Student: Which surface of the target does this binder cover? The target is a LysR family transcriptional regulator from Escherichia coli, and its sequence here may be only one domain.

Target: MRGKIPKTELLVTFEVVARHESYTRAAEELALTQSAVFRQVSALEEFLHTPLFSHAKKRIFLNDAGKYYLGIVKETLNKLERDTNTIMTWQPTVQVIELAVNPTFSTHWLIPNLHEFTKLHPILLLIFTL

The binder is a minibinder of 67 residues.

Starting design: DDDDLTRITIRVYKSQADTFIKGFREFVLNNADPSIPFEIYRPVFDIEKGGKLVKAKRFSRKPKKKQ

Structure prediction before any mutation:
Amino acid sequence: MRGKIPKTELLVTFEVVARHESYTRAAEELALTQSAVFRQVSALEEFLHTPLFSHAKKRIFLNDAGKYYLGIVKETLNKLERDTNTIMTWQPTVQVIELAVNPTFSTHWLIPNLHEFTKLHPILLLIFTL
Amino acid sequence: DDDDLTRITIRVYKSQADTFIKGFREFVLNNADPSIPFEIYRPVFDIEKGGKLVKAKRFSRKPKKKQ
């Protein structure tokens, strides 16, 4: 594990809690219990040795360190999400398959019958070279 | 000989490629005239040899006895 990098799960939970200013609403978004969200925020603050939130009158809100760290976390997670989406849509999403076929078979059967096969694969593009 | 072969290029979504190969093989085997032998290669090209066809894989039906 790289040193001084918290688990990504804790960073995601931190960003969600900061955005909602509510453990309850963050827990709903994350499909977690409130106690799990609280433990994940506490684990992040313990890893950093620095509190990120203040509490007053049942409100939760970022302190100054939290505001600074949120800016970093949002940019980091946004970049990771963009780069992940790039890989998830990485070319080629279309594969080119080349076949080489003996001329007698291609002329007498394959080419005359291609229309039957293309009904099964409507995005099929066939190119042949003599 | 490679120079005498008919080349067919097929564009398919990557997620459909295995399905296409299986479907094409089954279509040929089930529907082609059994008296017509065939050899179908998937060409592999070697960049070091100027892109010449090497290491082609085959899909075929046994040829009939020579007449």
């Amino acid at each position: 594990m790289r040193g001084k990098i918290p688990k990504t799960e804790l960073l995601v939970t931190f960003e969600v809690v900061a955005r909602h200013e509510s453990y309850t609403r963050a827990a709903e978004e994350l499909a977690l219990t409130q106690s799990a969200v609280f433990r994940q925020v506490s684990a992040l603050e313990e890893f950093l040795h620095t509190p990120l939130f203040s509490h007053a009158k049942k409100r939760i809100f970022l302190n100054d360190a939290g505001k600074y760290y949120l800016g970093i976390v949002k940019e980091t997670l946004n970049k990771l999400e963009r780069d992940t989406n790039t890989i998830m849509t990485w070319q080629p999403t279309v594969q080119v398959i080349e076949l080489a076929v003996n001329p007698t078979f291609s002329t007498h059967w394959l080419i005359p019958n291609l229309h039957e096969f293309t009904k099964l694969h409507p995005i099929l593009l066939l190119i042949f070279t003599l | 000989d490679d120079d005498d072969l008919t080349r067919i290029t097929i564009r398919v979504y990557k997620s459909q490629a295995d399905t296409f190969i299986k479907g094409f093989r089954e279509f040929v085997l089930n529907n082609a005239d059994p008296s017509i032998p065939f050899e179908i290669y998937r060409p592999v090209f070697d960049i070091e040899k100027g892109g010449k066809l090497v290491k082609a894989k085959r899909f075929s039906r046994k040829p009939k006895k020579k007449q």

Tutor: It covers two target strands, V94 to V101 and L124 to T129, and the neighboring helical stretch from P103 to F117. The binder's strand 1 forms backbone hydrogen bonds with both target strands, and its strand 2 pairs with the first. Its helix 1 lays F24 and F27 against L99, W109, L110 and F117. Most of this surface is hydrophobic, with E98 as a notable charge. Keep in mind that the structures and outcomes here are all computed: a prediction model judges each interface, and no experiment has confirmed any of it.

Student: Take the mutant L5Y/R11H/Y41F. L5 is in the loop before strand 1, R11 in strand 1 and Y41 in strand 2. What happens?

Tutor: Predicted affinity is higher, so this mutant becomes the best design so far. L5 packs on the target's A100 and V101; Y5 keeps both and adds N102. R11 touches only L125, whereas H11 packs on V94, V96 and L125 and gains backbone hydrogen bonds with L124 and L125. F41 keeps the contacts of Y41 with A100. Histidine, smaller and less charged than arginine, may suit this hydrophobic patch better, but the three mutations come together and none can be credited alone.

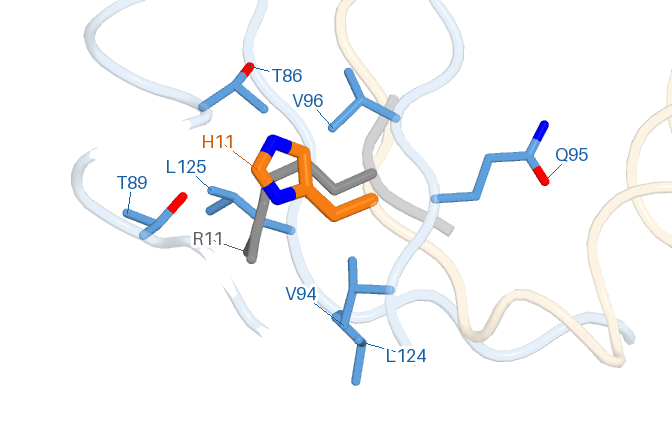
R11H in strand 1, with the old side chain gray, the new one orange and target residues including V94, V96, L124 and L125 blue. The close-ups each come from a single predicted structure, whose polar contacts are dashed; the discussion ignores those that don't recur across predictions.

Student: Next, D4E/F24T/F38Y on that design. D4 is in the first loop, F24 in helix 1, F38 in strand 2.

Tutor: This one is predicted to be deleterious, and the best design so far stays as it is. F24 packs on L99, L110 and F117 of the target; T24 keeps only F117. E4 still just grazes P103, and Y38 still packs on F105. The likeliest reason is that threonine is too small and polar to fill the space phenylalanine occupies, though the other two mutations are not ruled out.

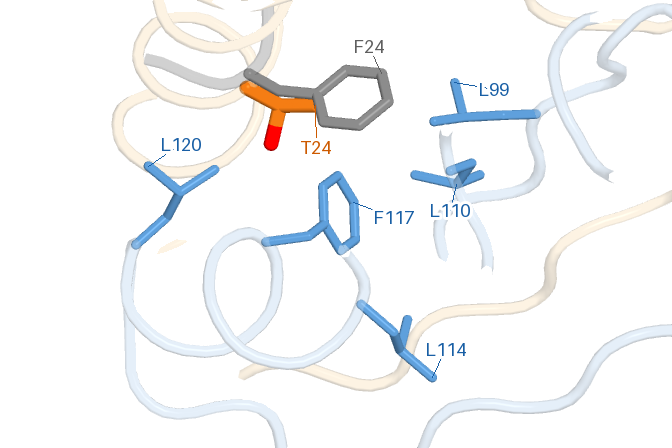
F24T in helix 1, facing the target's L99, L110 and F117.

Student: And T9H/A32S/R42I/P43S? That is strand 1, the loop after helix 1, and two neighbors in strand 2.

Tutor: Predicted affinity is higher again, and the best design so far now carries all four mutations. T9 meets I127 alone; H9 keeps that backbone bond, packs on V96 and E98, and hydrogen-bonds to E98. P43 hardly meets E98, while S43 forms a backbone pair with it. S32 still packs on F105 and W109, and I42 on L99. Nearby, the binder's R7 gains a salt bridge with E98. Polar histidine probably suits the acidic E98 better than threonine does, but its share of the gain is not isolated.

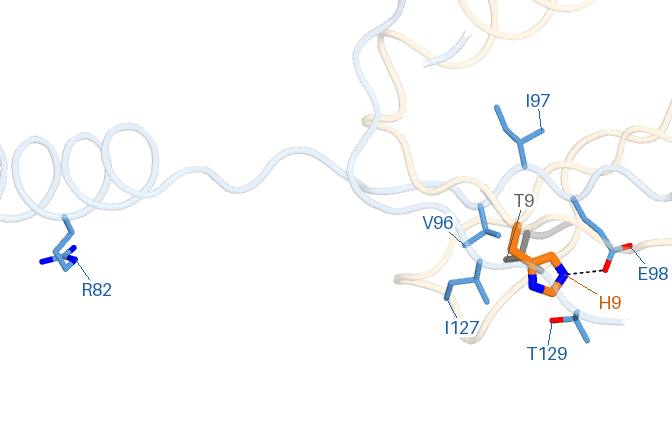
T9H in strand 1, beside the target's V96, E98 and I127.

Student: What if that histidine becomes phenylalanine, in H9F/I36L/E48D? I36 and E48 are both in loops.

Tutor: The mutant is predicted to be neutral, so H9 stays. F9 gives up the hydrogen bond to E98 but still packs on V96 and E98 and keeps its backbone bond with I127. L36 packs on F105, which I36 scarcely reaches, and D48 stays on T93. Perhaps an aromatic ring at position 9 supplies much of what is needed, or perhaps L36 makes up for the lost bond.

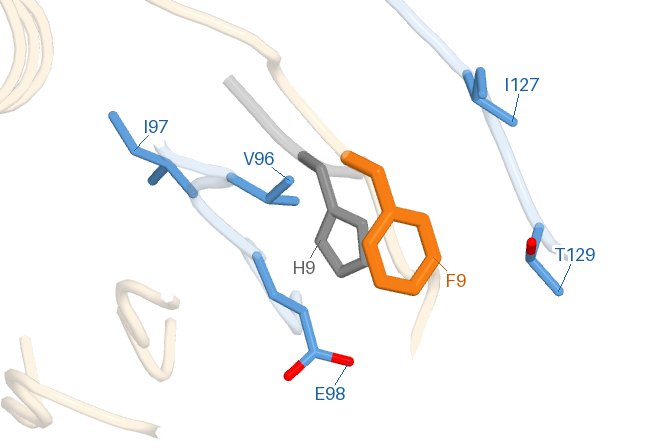
H9F in strand 1, with the target's V96, E98 and I127.

Student: Now I10L/F24Y/E39Q/S43A: one residue in strand 1, one in helix 1, two in strand 2.

Tutor: Predicted affinity is lower, and the mutant is set aside. L10 keeps L99 and L126 but loses I123. Y24 touches the same L99, L110 and F117 as F24, and Q39 and A43 keep their backbone bonds with N102 and E98. Away from the mutations, N31 loses W109 and I40 loses L99. The hydroxyl of Y24 may be unwelcome among hydrophobic residues, but the contacts cannot separate that from the change at position 10.

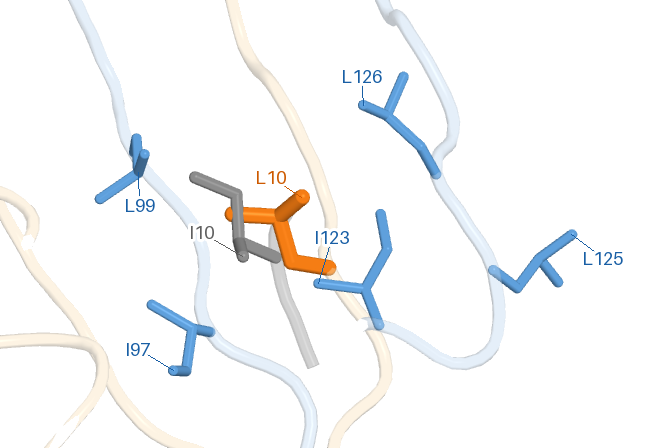
I10L in strand 1, near the target's L99, I123 and L126.

Student: F24 comes up again in F24Q/F38P/R61S. R61 is in strand 3, at the edge of the interface.

Tutor: This mutant is predicted to be strongly deleterious. Q24 holds on to F117 but loses L99 and L110. P38 still packs on F105, and S61 has no steady contact where R61 has only a marginal one. N31 also loses W109. A polar glutamine probably fits poorly beside two leucines, though proline in strand 2 could share the blame.

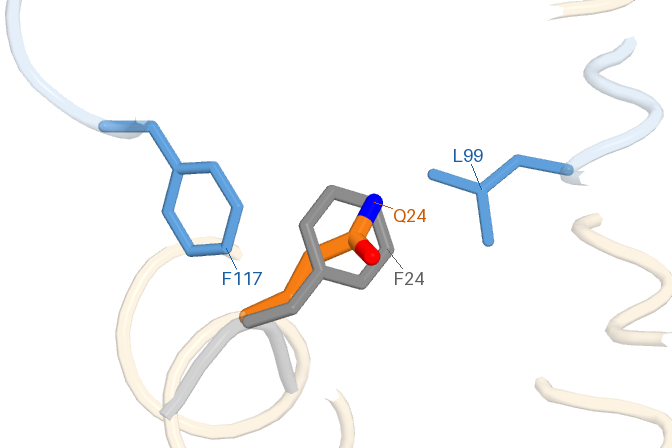
F24Q in helix 1, with the target's L99 and F117.

Student: Then what about a larger side chain there, in F24W/I42L/V44I? The other two are in strand 2.

Tutor: Predicted affinity is lower here too, so F24 remains. W24 keeps L99, L110 and F117 and adds L114; L42 adds I97 to L99; I44 stays on Q95. Yet H11 loses its backbone bond with L124, and I21 lets go of I97. More contact at the mutated sites does not bring a better prediction. Tryptophan may simply be too bulky here, but that is a guess.

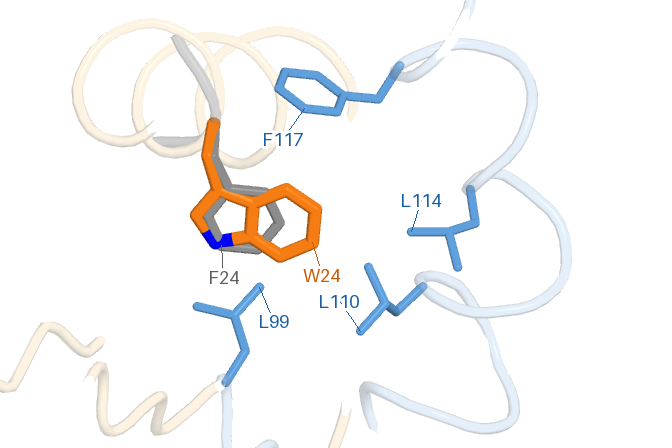
F24W in helix 1, against the target's L99, L110, L114 and F117.

Student: Let's move to the edges with T6P/F45Y/I47A/E48A. T6 is in the first loop, F45 in strand 2, and I47 and E48 in the loop after it.

Tutor: The combination is predicted to be neutral, and the best design so far is unchanged. T6 hydrogen-bonds to S106; P6 loses that and packs on P103, keeping the backbone bond with V101. Y45 reproduces the contacts of F45 with V96 and E98. A47 keeps V94 but loses V96, and A48 only brushes T93 and V94. The small gains and losses seem to offset one another.

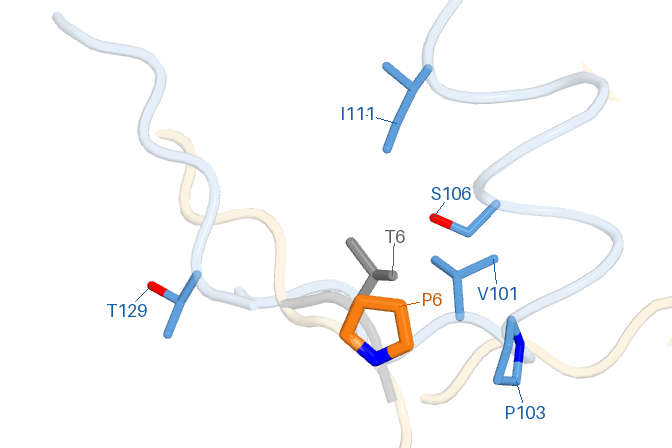
T6P in the first loop, with the target's V101, P103 and S106.

Student: How does Y13Q/F27W/F45Y do? Y13 ends strand 1, and F27 is in helix 1.

Tutor: No real change: it is predicted to be neutral. Y13 packs on P92, V94 and L124, while Q13 hydrogen-bonds to Q91 and T93 instead. W27 keeps W109, N113 and F117 and adds L110 and L114. Y45 again matches F45, and N31 loses its backbone hydrogen bond to W109. Position 13 appears to accept polar contacts in place of hydrophobic ones, unless W27 is compensating.

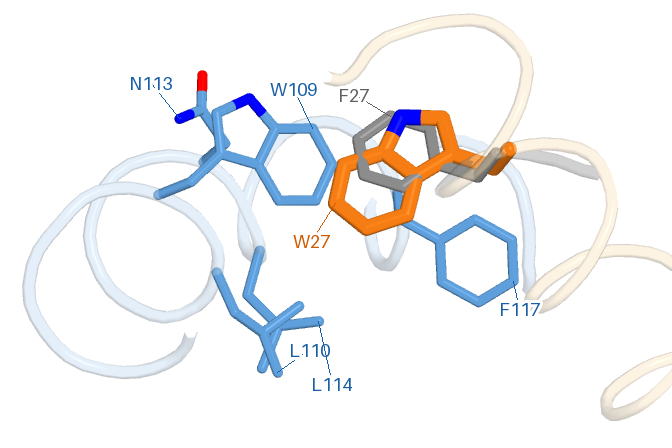
F27W in helix 1, with the target's W109, L110, L114 and F117.

Student: Next is Y5F/F24E/I47A, on the same best design so far.

Tutor: Predicted affinity is much lower. The model does not settle on a trustworthy arrangement, so there are no new contacts to interpret. Before the change, Y5 packs on A100, V101, N102 and P103, F24 on L99, L110 and F117, and I47 on V94 and V96. A negative charge at position 24, amid hydrophobic residues, is the natural suspect. I47A also occurs in a neutral mutant, but Y5F is not isolated.

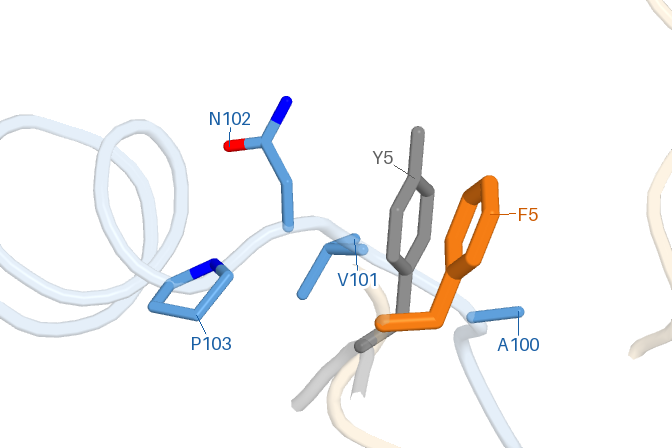
Y5F in the first loop, near the target's A100, V101, N102 and P103.

Student: And F27Y/S32V/F38M, which sit in helix 1, the following loop and strand 2?

Tutor: It is predicted to be deleterious. Y27 keeps W109 and F117 but loses N113. V32 still packs on F105 and W109, and M38 on F105. The unmutated N31 loses both its packing on W109 and its backbone hydrogen bond to it, and Y5 loses P103. Weaker contact around W109 may explain the drop, but no single mutation can be named as the cause.

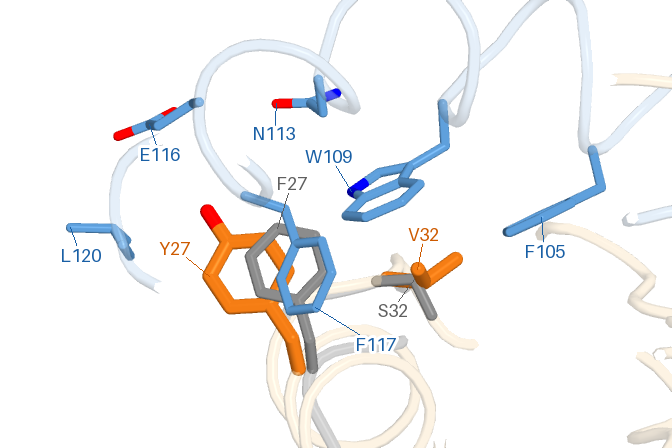
F27Y and S32V, around the target's F105, W109, N113 and F117.

Student: What does R7I/I10L/F24R do? R7 and I10 are in strand 1.

Tutor: Predicted affinity is lower. I7 keeps the backbone bond with T129 and packs on E98, A100 and T129, but the salt bridge with E98 is gone. L10 loses L99. R24 hydrogen-bonds to the backbone of E116 and F117, yet loses L99 and L110. Losing a charge pair and placing a charge in a hydrophobic spot are both plausible reasons, and the mutant does not tell them apart.

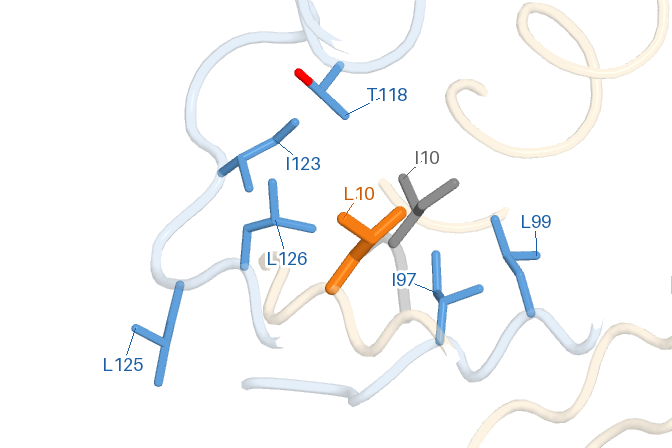
I10L in strand 1, with the target's L99, I123 and L126.

Student: Back to the first loop: Y5L/T6L/G23V, with G23 in helix 1.

Tutor: The mutant is predicted to be deleterious. L5 keeps A100, V101 and N102 but loses P103. L6 keeps its backbone bond with V101 and adds I111, but its side chain cannot hydrogen-bond to S106 as T6 does. V23 packs on F117 and H121, which G23 hardly meets. H11 also loses its backbone bond with L124. The lost polar contact at S106 may matter, though G23V could be just as important.

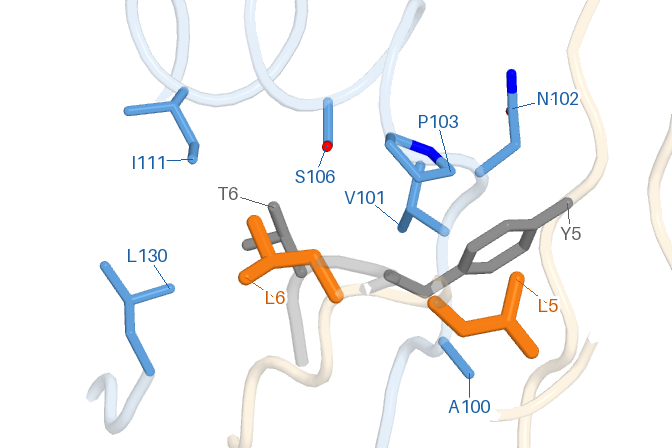
Y5L and T6L in the first loop, by the target's V101, P103, S106 and I111.

Student: Y13Q/Q16D/I47A/E48A puts four mutations near one edge. Q16 is early in helix 1. The result?

Tutor: Predicted to be neutral, with nothing carried forward. Q13 exchanges its packing on P92, V94 and L124 for a hydrogen bond to T93. D16 packs on P122, which Q16 only skims. A47 loses V96 but keeps its backbone bond with V94, and A48 sits loosely by Q91 and P92. This edge seems to tolerate smaller or more polar side chains.

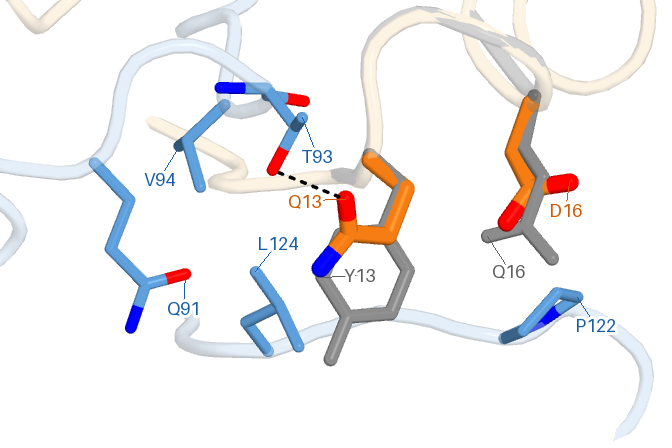
Y13Q and Q16D, near the target's T93, V94, P122 and L124.

Student: Now T6N/E39D/I40W, with E39 and I40 in strand 2.

Tutor: Predicted affinity is lower. N6 keeps every contact of T6, including the hydrogen bond to S106, and D39 keeps its backbone bonds with N102. W40 holds L99, V101 and F105 and adds L110, but F24 loses L110 and N31 loses W109. The large tryptophan may be crowding its neighbors, though the contacts do not prove it.

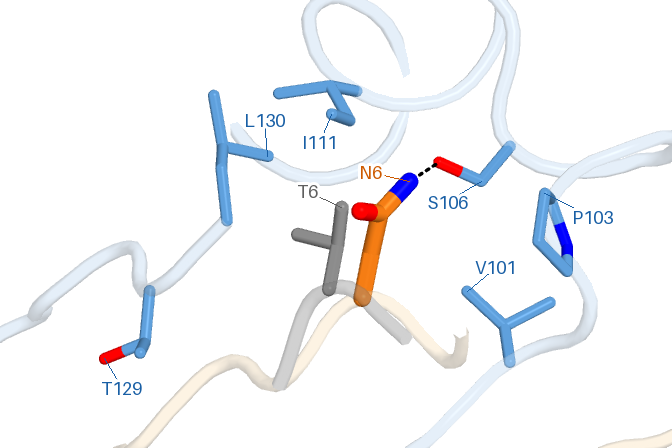
T6N in the first loop, with the target's V101, P103 and S106.

Student: What about F41Y/F45H/I47V/E48K, all in strand 2 or the loop after it?

Tutor: The set is predicted to be neutral. Positions 41, 45 and 47 keep their backbone bonds with A100, V96 and V94. H45 no longer packs on E98, V47 packs on Q95 instead of V96, and K48 leaves T93 for a faint contact with T89. The preserved backbone pairing may be why these side chains can vary.

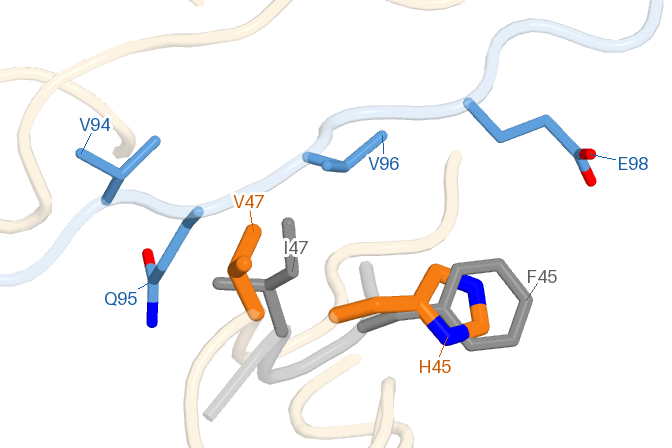
F45H and I47V, beside the target's V94, Q95, V96 and E98.

Student: Then Y13K/F20L/E48A, with F20 in helix 1?

Tutor: This is also predicted to be neutral. K13 barely meets T93 and V94. L20 keeps I97, F117 and H121 and exchanges I123 for L124. A48 packs on P92. There are losses elsewhere: I10 drops L99 and I123, and H11 its backbone bond with L124. Leucine, still hydrophobic, probably serves position 20 about as well as phenylalanine.

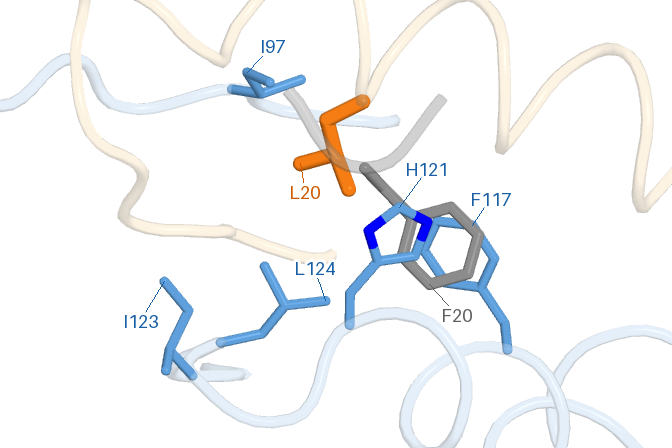
F20L in helix 1, with the target's I97, F117, I123 and L124.

Student: F20L returns in T6P/T19S/F20L. T19 is in helix 1 and has no steady target contact.

Tutor: Predicted affinity is higher, and this mutant replaces the best design so far. P6 loses the hydrogen bond to S106 but packs on P103 and L130 and keeps its backbone bond with V101. L20 holds I97, F117 and I123 without H121, and S19 is as free of contact as T19. Nearby, I8 gains L99 and L110. Hydrophobic packing by proline may repay the lost bond. Still, T6P and F20L each occur in a neutral mutant, so the gain belongs to the combination.

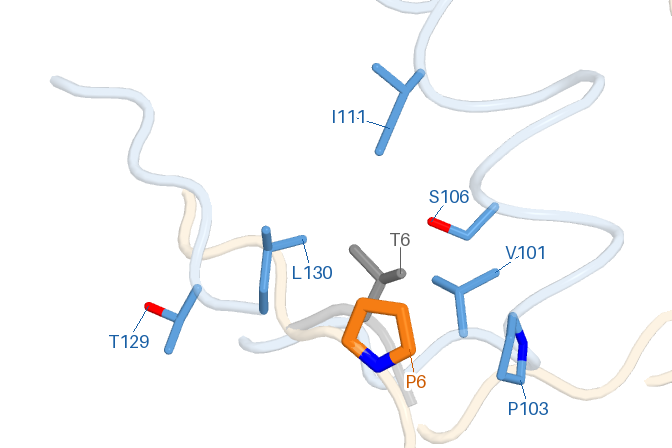
T6P in the first loop, with the target's V101, P103, S106 and L130.

Student: On that new design, consider Y13K/Q16D/K57E. K57 is in strand 3, away from the target.

Tutor: Predicted affinity is lower, and the best design so far stands. K13 exchanges V94 and L124 for P92, D16 loses P122, and E57 touches the target no more than K57 does. H11 also loses its backbone bond with L124. Weaker packing at this edge may contribute, but Y13K and Q16D each sit in neutral mutants in other company, so the contacts do not fully explain the drop.

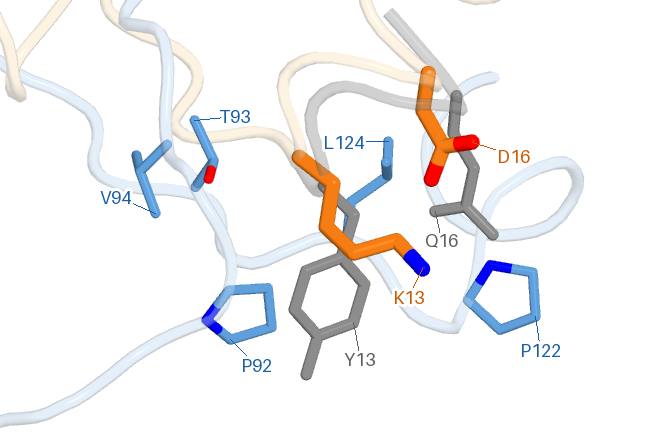
Y13K and Q16D, near the target's P92, V94, P122 and L124.

Student: So which design is the best overall?

Tutor: The T6P/T19S/F20L mutant, which also carries L5Y/R11H/Y41F and T9H/A32S/R42I/P43S. Its predicted affinity is far higher than that of the starting design.

Final design: DDDDYPRIHIHVYKSQADSLIKGFREFVLNNSDPSIPFEIFISVFDIEKGGKLVKAKRFSRKPKKKQ

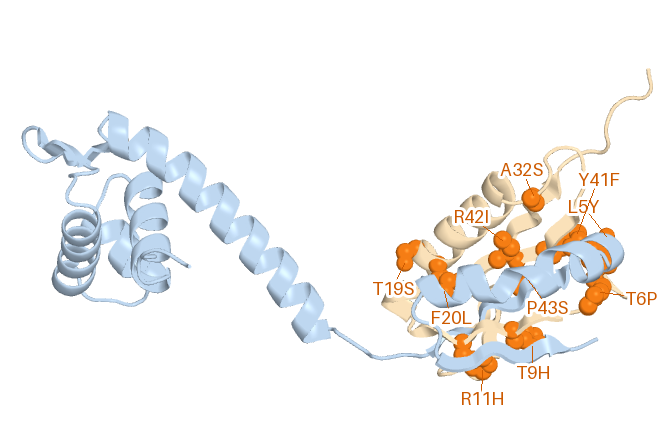
The whole final complex, with the target pale blue, the binder pale orange and the side chains that differ from the start shown as orange spheres.

Student: What, then, does this target want from a binder?

Tutor: The predictions favor strands that keep their backbone pairing with V94 to N102 and L124 to T129, plus a helix with a hydrophobic face. F24 is the clearest anchor, against L99, L110 and F117: threonine, tyrosine, glutamine, tryptophan, glutamate and arginine all appear there in mutants with lower predicted affinity, though always with other mutations. Polar, charged or bulkier replacements are best avoided. Position 27 calls for a large aromatic near W109 and F117, with phenylalanine or tryptophan safer than tyrosine. Position 20 accepts phenylalanine or leucine.

Around E98, R7 offers a matching charge, and position 9 does well with histidine or phenylalanine. In the first loop, Y5 and P6 belong to the best design, while leucine at both positions falls in a worse mutant. I10 and I40 are sensible to keep, but the evidence is tangled with other mutations. Positions 45, 47 and 48 are more forgiving, and so is 13 in most combinations. The broad lesson is to match hydrophobic with hydrophobic, answer E98 with a polar or positive group, and not assume that more contacts mean a better prediction.